Designing a minibinder against an NlpC/P60 family protein

The site on this NlpC/P60 family protein from Succinivibrionaceae posed a problem of mixed chemistry: charged and polar groups lay beside aromatic and aliphatic side chains, so a binder had to cover nonpolar surface without leaving buried polar groups unpaired. All structures and binding effects described here were computed, and none was tested by experiment.

Target sequence: MWLNHYLLIRHTPNGRKYPFLDCWGLVIEFYRRELGIELDDYTDFSIKDGYEKESERGGFMEVSGSEAEKGDVIAFFRHGQIFHVAVYLGRGEMLHTGLNRHARVEKIKSMQFVESRFYRYRDISLTACPEPQNCPC

Starting minibinder, 63 residues: QIFNPEIQAEVDELLEEAVKGGESNVDYAMEFLQYILLNAGMSLEEAERIVEEFRKEVMRRKQ

Co-folded model of the target and the binder:
């Protein structure tokens, strides 16, 4: 099962080497393994000066929650500051790892008191399936 | 825990949100706390200790 690879991830602050990854490290691993895309290690949604437009973050374009699809990145904000990311799996579910618990699939709605936004990678056409219904993903 | 007034206010708010929320909110409060402590220049080791004390306080208040 493809999910088992990610369930072995041990959350490690600033982790970038599987299976020791932080939340962004998990996203990078998913994109590399499932999509064939090499994301920049230092690209994150916590832009230190905050000057990027909300609709564009490190090669990602914001999409509405109603248009979000499997493989999009979910970013979580508190008081306008990003603090966590996940991979959207569709149907209100996300794959993520965080400080207190192992990598897991859970409902986005379990996160209260925070804002979530969805982001799609702009250059996904280099390795992405052009027709979702025809992809094994 | 005692911080400058701005950080202390943020910690107090996170604590309230974590106590009122479920397990996922506890997780996020801990992660955000660690993030702000590291951004304030704290070592990872000290931040991890403070985050663990925060978790214990959250659990104590939920009882």
């Amino acid at each position: 099962m493809w999910l088992n690879h990610y369930l072995l991830i041990r959350h490690t602050p600033n982790g970038r080497k599987y299976p020791f990854l932080d939340c962004w490290g998990l996203v990078i691993e998913f994109y590399r393994r499932e999509l064939g895309i090499e994301l920049d290690d230092y690209t994150d949604f916590s832009i230190k000066d905050g000057y990027e437009k909300e609709s564009e973050r490190g090669g990602f374009m914001e999409v509405s929650g109603s248009e979000a699809e499997k493989g999009d990145v979910i970013a979580f904000f508190r008081h306008g500051q990003i603090f966590h990311v996940a991979v959207y799996l569709g149907r209100g579910e996300m794959l993520h790892t965080g400080l207190n618990r192992h990598a897991r699939v859970e409902k986005i709605k379990s996160m209260q008191f925070v804002e979530s936004r969805f982001y799609r990678y702009r250059d996904i056409s280099l390795t992405a399936c052009p027709e979702p219904q025809n992809c094994p993903c | 825990q005692i911080f400058n007034p701005e950080i202390q206010a943020e910690v107090d708010e996170l604590l309230e949100e974590a106590v009122k929320g479920g397990e996922s909110n506890v997780d996020y409060a801990m992660e955000f706390l660690q993030y702000i402590l590291l951004n304030a220049g704290m070592s990872l080791e000290e931040a991890e200790r403070i985050v663990e004390e925060f978790r214990k306080e959250v659990m104590r208040r939920k009882q």

The binder's first helix presented Glu10, Glu13 and Glu17 to target Arg78, while its second helix made most of the other contacts. Each variant was made from and compared with the reference, meaning the best design up to that point.

D27E+E31S+F32K, all in helix 2, had a strongly negative predicted effect. Binder Asp27 had formed salt bridges with target Arg101 and Arg104, Glu31 had hydrogen-bonded to target His84, and Phe32 had rested against target Arg78, Gln81 and Phe83. The variant could not be placed reliably, though a lysine near that arginine may have been repelled.

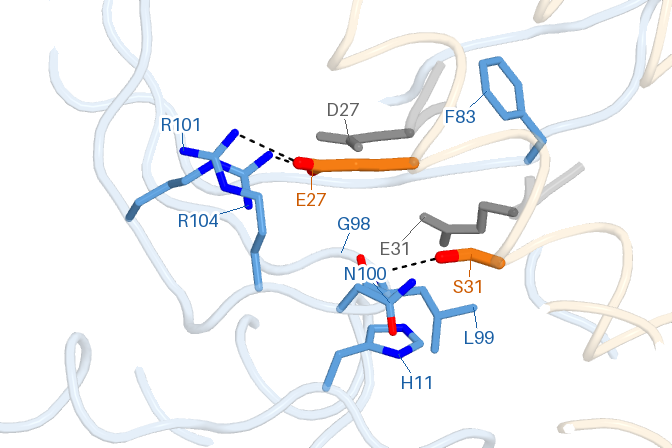
D27E and E31S are shown near target Phe83, Arg101 and Arg104, with old side chains gray, new ones orange and target residues blue. Dashes in these pictures mark polar contacts in a single prediction; only those that persist from model to model count as bonds in the text.

With E10R+N25K, the modelled interaction became much weaker, and no dependable pose emerged. Binder Glu10 had paired with target Arg78, and Asn25 had hydrogen-bonded to the backbone and side chain of target Gln112. Both mutations added positive charge, plausibly a poor match for an arginine-rich site.

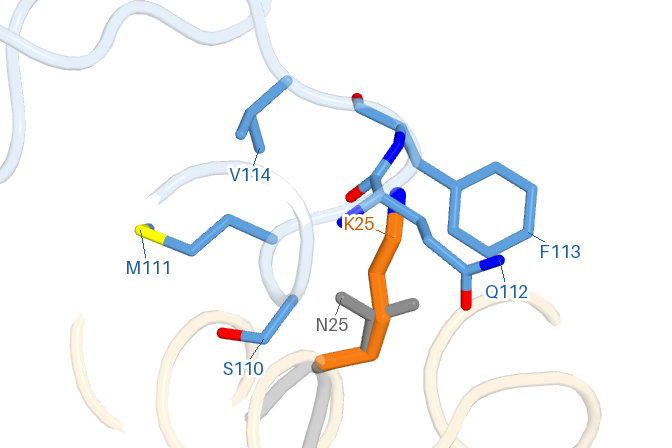
N25K is overlaid on the reference pose, beside target Gln112 and Phe113.

The predicted effect of D27I+V51F was negative, and the binding geometry was uncertain. Isoleucine could not reproduce the salt bridges of binder Asp27 or its hydrogen bond to target Asn100. That seemed the likelier cause, since Val51 in binder helix 3 had only grazed target Leu99, but the mutations were not separated.

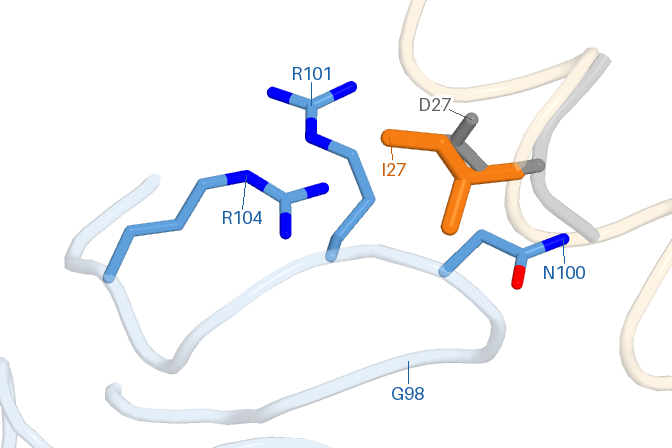
D27I is shown with target Asn100, Arg101 and Arg104.

S24N+D27P+E31L weakened the modelled interaction and left its geometry unresolved. Binder Ser24 had hydrogen-bonded to target Glu106 and Ser110. Besides altering that residue, the variant removed two interface carboxylates from helix 2 and introduced a proline that may have distorted it.

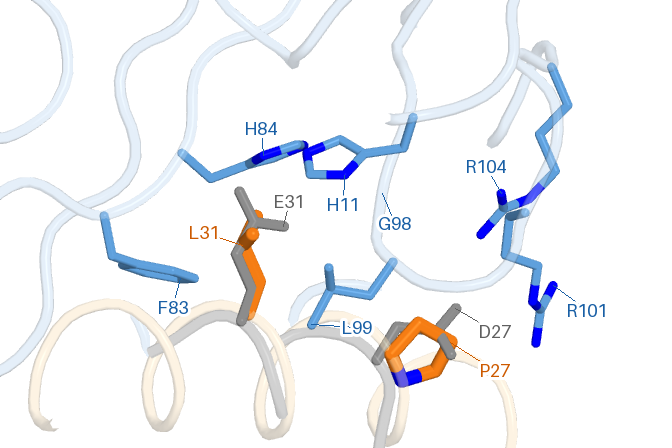
E31L and D27P appear with target His84, Leu99, Arg101 and Arg104.

For E13D+E17W+F32Y, the predicted effect was negative. Binder Glu13 and Glu17 had both paired with target Arg78, against which binder Phe32 also lay. Shortening one acid and replacing the other with a bulky indole may have disrupted this cluster, although there was no trustworthy pose to confirm it.

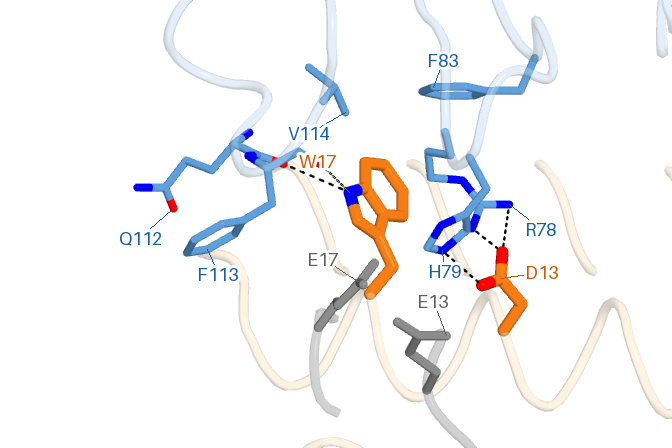
E17W and E13D are shown near target Arg78, His79 and Phe113.

I2P+Y35V made the modelled interaction stronger, and this variant became the reference. Binder Tyr35 had hydrogen-bonded to target Gln81, whereas valine nestled against both Gln81 and Phe83. Binder Asn39 took up a hydrogen bond to that glutamine, and Glu31 reached target Phe83, although binder Glu13, Glu23 and Ser24 each lost a polar contact. The smaller side chain may have let helix 2 settle better. Binder position 2, in a loop, made no consistent contact before or after, but an indirect contribution remained possible.

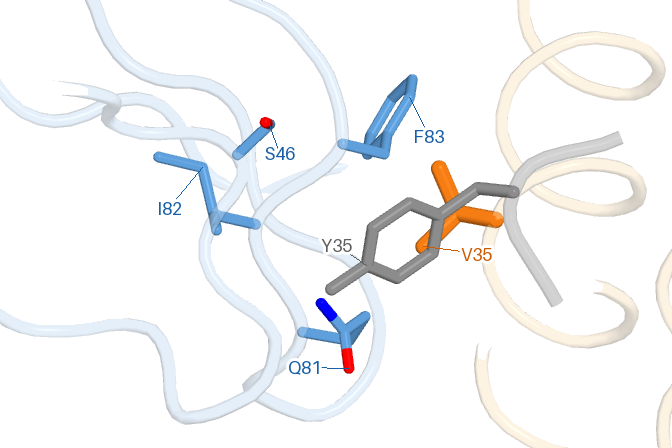
Y35V is shown beside target Gln81 and Phe83.

E17L+E31Y+F32L had a large negative predicted effect and gave no reliable complex. Leucine at binder position 17 could not keep the salt bridge to target Arg78. In helix 2, a bulky ring replaced the glutamate bonded to target His84, while an aromatic contact with target Phe83 was given up. Any of these could have contributed.

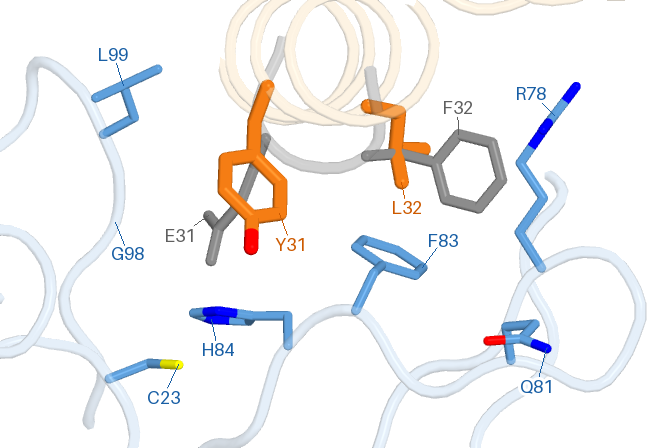
E31Y and F32L appear among target Arg78, Gln81, Phe83 and His84.

The modelled interaction was far weaker with E13L+E17Y. Both binder glutamates had formed salt bridges with target Arg78, and neither replacement carried a charge. The pose was uncertain, but the result suggested that this arginine needed an acidic partner on helix 1.

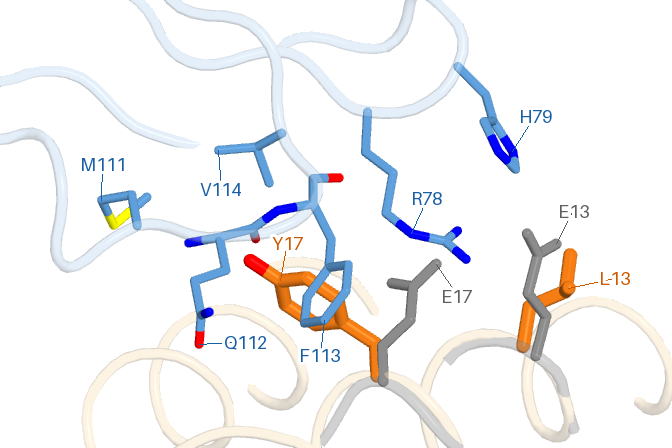
E17Y and E13L are overlaid on the reference pose, near target Arg78, His79 and Phe113.

E10D+N39F+L44K was strongly negative in its predicted effect, with no convincing placement of the binder. In the reference, binder Glu10 and Leu44 made only marginal contact, while Asn39 hydrogen-bonded to target Gln81. Phenylalanine could not supply that bond, though effects on the binder's own fold were also possible.

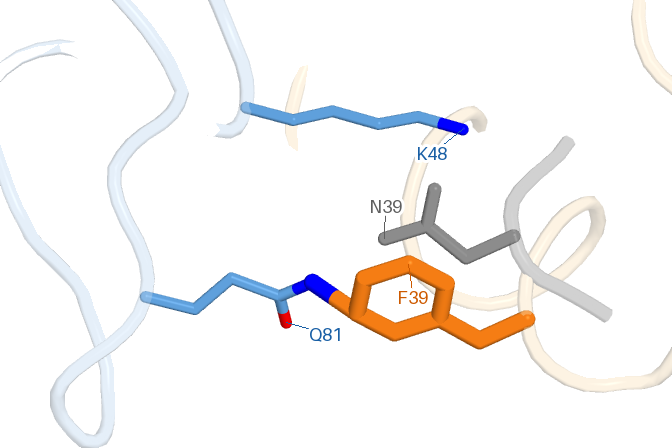
N39F is shown with target Lys48 and Gln81.

L14N+E31R greatly weakened the modelled interaction. Binder Leu14 had leaned on target Arg78, and Glu31 had fitted against target Phe83 and His84. Without a settled pose the cause was unclear; lost nonpolar packing and a long cation in an already basic site were both plausible.

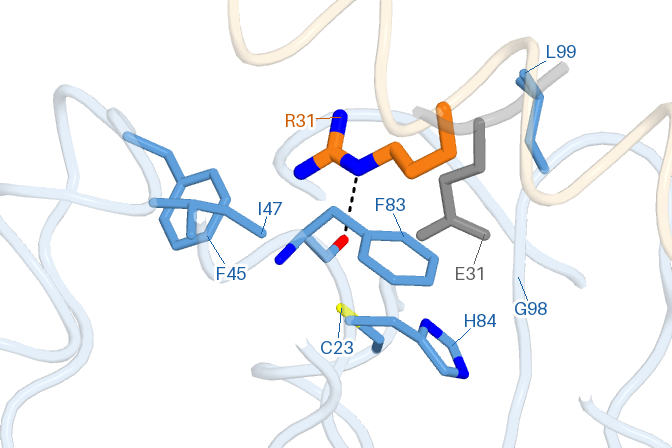
E31R appears near target Phe83, His84 and Leu99.

With F32D+V35T, the predicted effect was strongly negative and the complex poorly defined. Both original binder residues had covered target Gln81 and Phe83. Making them polar together probably deprived the target's phenyl ring of a nonpolar partner, and burying an aspartate there would have been costly.

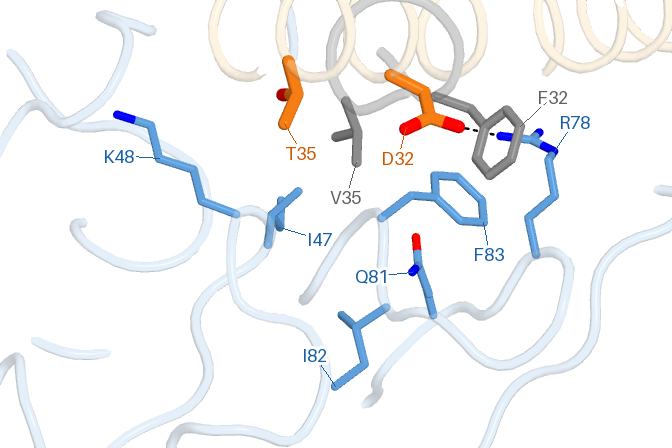
F32D and V35T are shown against target Arg78, Gln81 and Phe83.

E17D+F32Y had a positive predicted effect, and both mutations were carried forward. Binder Asp17 kept the salt bridge to target Arg78 and the contact with Phe113, while Tyr32 retained the phenylalanine's neighbors. Binder Glu13 regained its hydrogen bond to target His79, and the backbone of binder Gly22 gained one to target Gln112. Preserving charge and ring character may have allowed a finer fit. F32Y had also appeared in an earlier, weaker variant, so its accompanying changes evidently mattered.

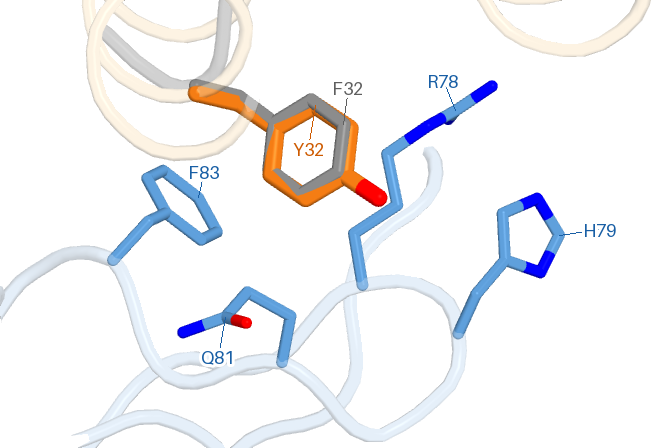
F32Y is shown with target Arg78, His79, Gln81 and Phe83.

D17E+V35Y, which restored two starting residues, made the modelled interaction much weaker. Binder Glu17 kept the aspartate's contacts, but Tyr35 only brushed target Lys48 and Gln81, where valine had packed against Ile47, Gln81 and Phe83. Binder Tyr32 and Asn39 also lost contact with target Gln81. This pointed to excess bulk at position 35, without isolating it.

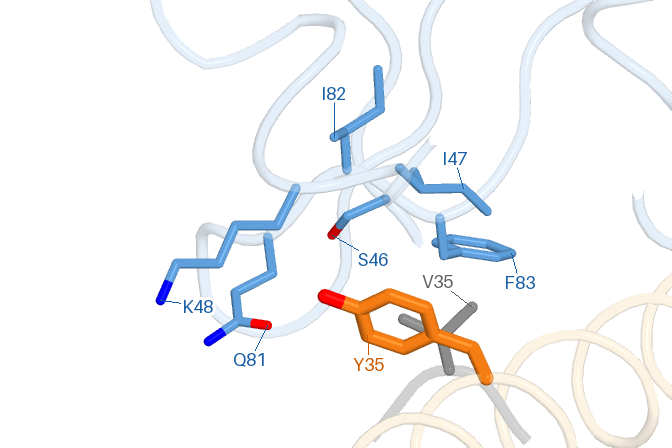
V35Y appears beside target Ile47, Lys48, Gln81 and Phe83.

The modelled interaction grew stronger with N25D+Y28A+M30E, which became the reference. Binder Asp25 kept the hydrogen bonds to target Gln112, lost one to the Ser110 backbone and added contact with Phe113. Binder Tyr28 had touched target His96 and Met111 and bonded to Glu106; alanine instead sat against Phe83 and Met111. Binder Glu30 largely gave up methionine's contact with target Leu99, while Asp27 gained a salt bridge to target Arg104. A closer approach and added negative charge were both reasonable explanations.

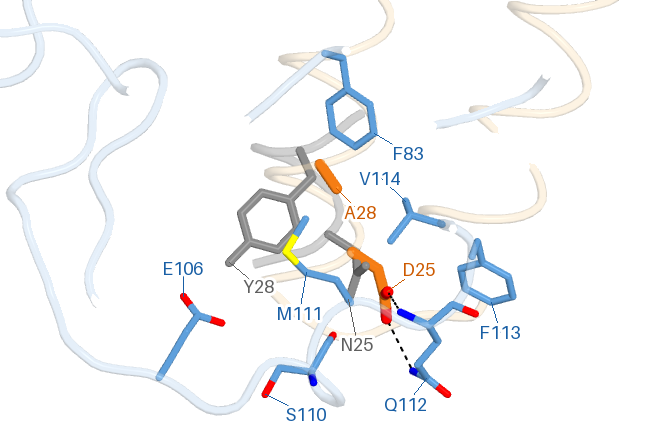
N25D and Y28A are shown among target Phe83, Met111, Gln112 and Phe113.

D17Q+A28V produced a large negative predicted effect despite modest changes in contacts. Binder Gln17 offered target Arg78 a neutral hydrogen bond in place of a salt bridge. Binder Val28 still met target Phe83 and Met111 and also reached Val114. The lost charge, or a branched side chain less suited to a snug helical position, may have been responsible.

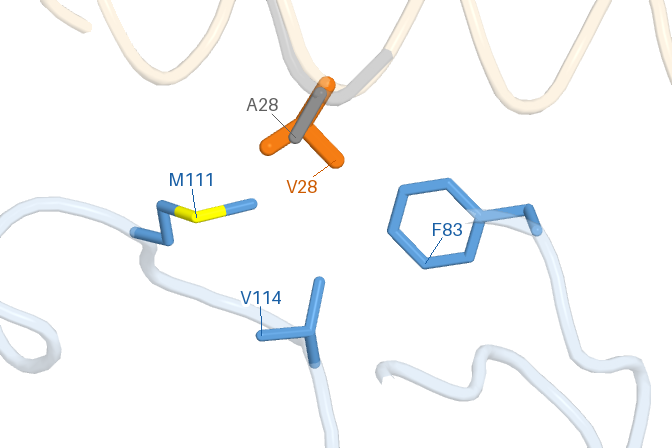
A28V is shown with target Phe83, Met111 and Val114.

S24A+E48L left the modelled interaction about the same and was not adopted. Binder Ala24 stayed against target Ser110 but lost the hydrogen bond to Glu106, while Leu48 in binder helix 3 gained packing with target Leu99. Binder Glu31 lost contact with target His84, and Asp27 lay near the like charge of target Glu106. New packing may have offset these costs.

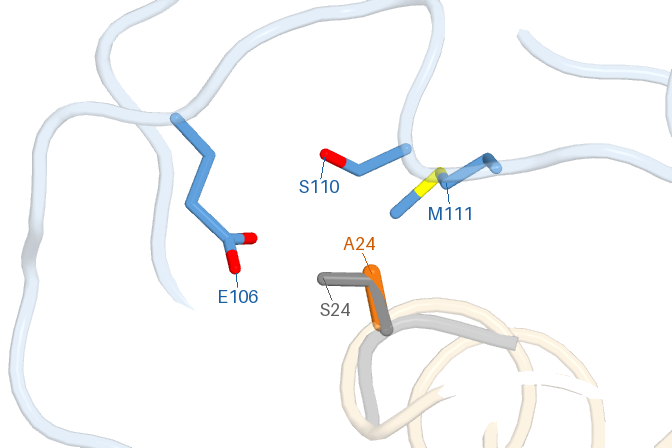
S24A appears beside target Glu106, Ser110 and Met111.

The predicted effect of E31M+Y32S was roughly neutral, so the reference stayed. Binder Met31 preserved packing with target Phe83 and His84 but lost the hydrogen bonds to His84 and the Leu99 backbone. Binder Ser32 touched only target Phe83. The contacts did not explain this tolerance, but neither an acid at position 31 nor a ring at 32 appeared indispensable in this background.

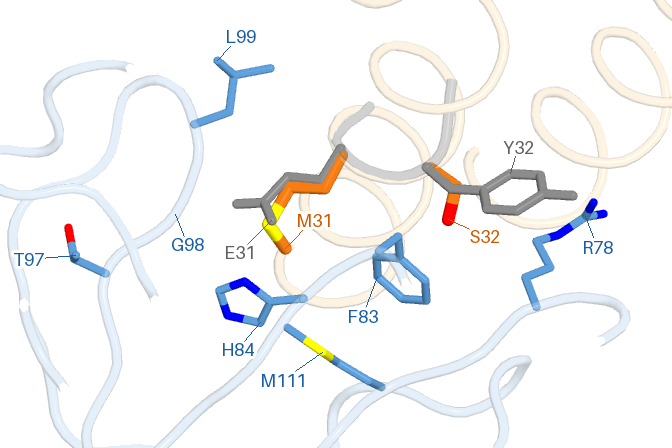
E31M and Y32S are shown near target Arg78, Phe83, His84 and Leu99.

With L14W+A28W, the modelled interaction became far weaker. Binder Trp14 still lay on target Arg78, and Trp28 extended beyond alanine's partners to target Phe76, His84 and Arg101. Although other contacts also formed, binder Lys20 lost target Phe113, and binder Ser24 lost target Glu106 and Ser110. The large rings probably shifted the binder, so extra contacts did not mean a better fit.

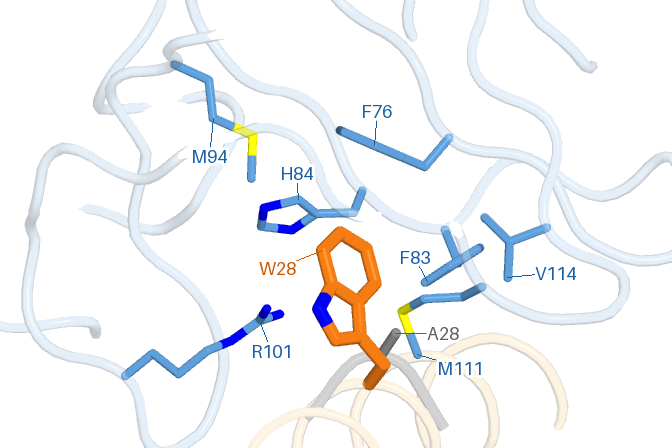
A28W appears among target Phe76, Phe83, His84, Arg101 and Met111.

The best design carried I2P+E17D+N25D+Y28A+M30E+F32Y+Y35V. Its interface was predicted with confidence, and its modelled interaction was far stronger than that of the starting design.

Final sequence: QPFNPEIQAEVDELLEDAVKGGESDVDAAEEYLQVILLNAGMSLEEAERIVEEFRKEVMRRKQ

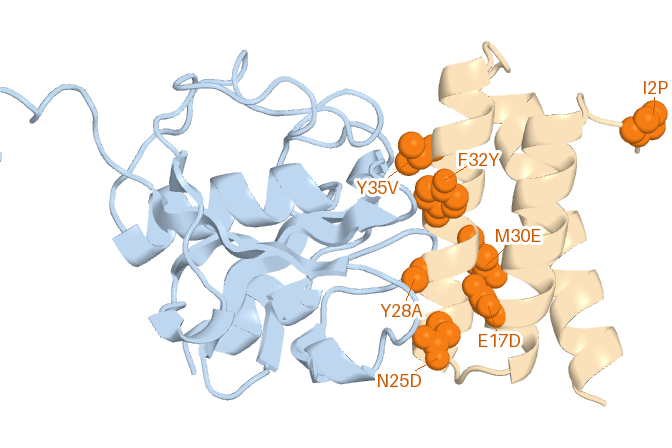
The whole final complex is shown with the target pale blue, the binder pale orange and side chains that differ from the start as orange spheres.

Overall, the predictions favored acidic groups facing the target's arginines and compact side chains over its Phe83, though every preference was inferred from combined mutations. On binder helix 1, that meant Glu13 and Asp17 pairing with target Arg78, with Leu14 alongside. On helix 2, it meant Asp27 for target Arg101 and Arg104, a short hydrogen-bonding residue at 25 for target Gln112, small nonpolar Ala28 and Val35 around target Phe83, and Asn39 for target Gln81. Binder Ser24, Glu31 and Tyr32 also lined the interface but tolerated some substitution. The predictions argued against adding positive charge to this face, removing the acids that met the arginines, or placing large side chains at binder positions 28 and 35.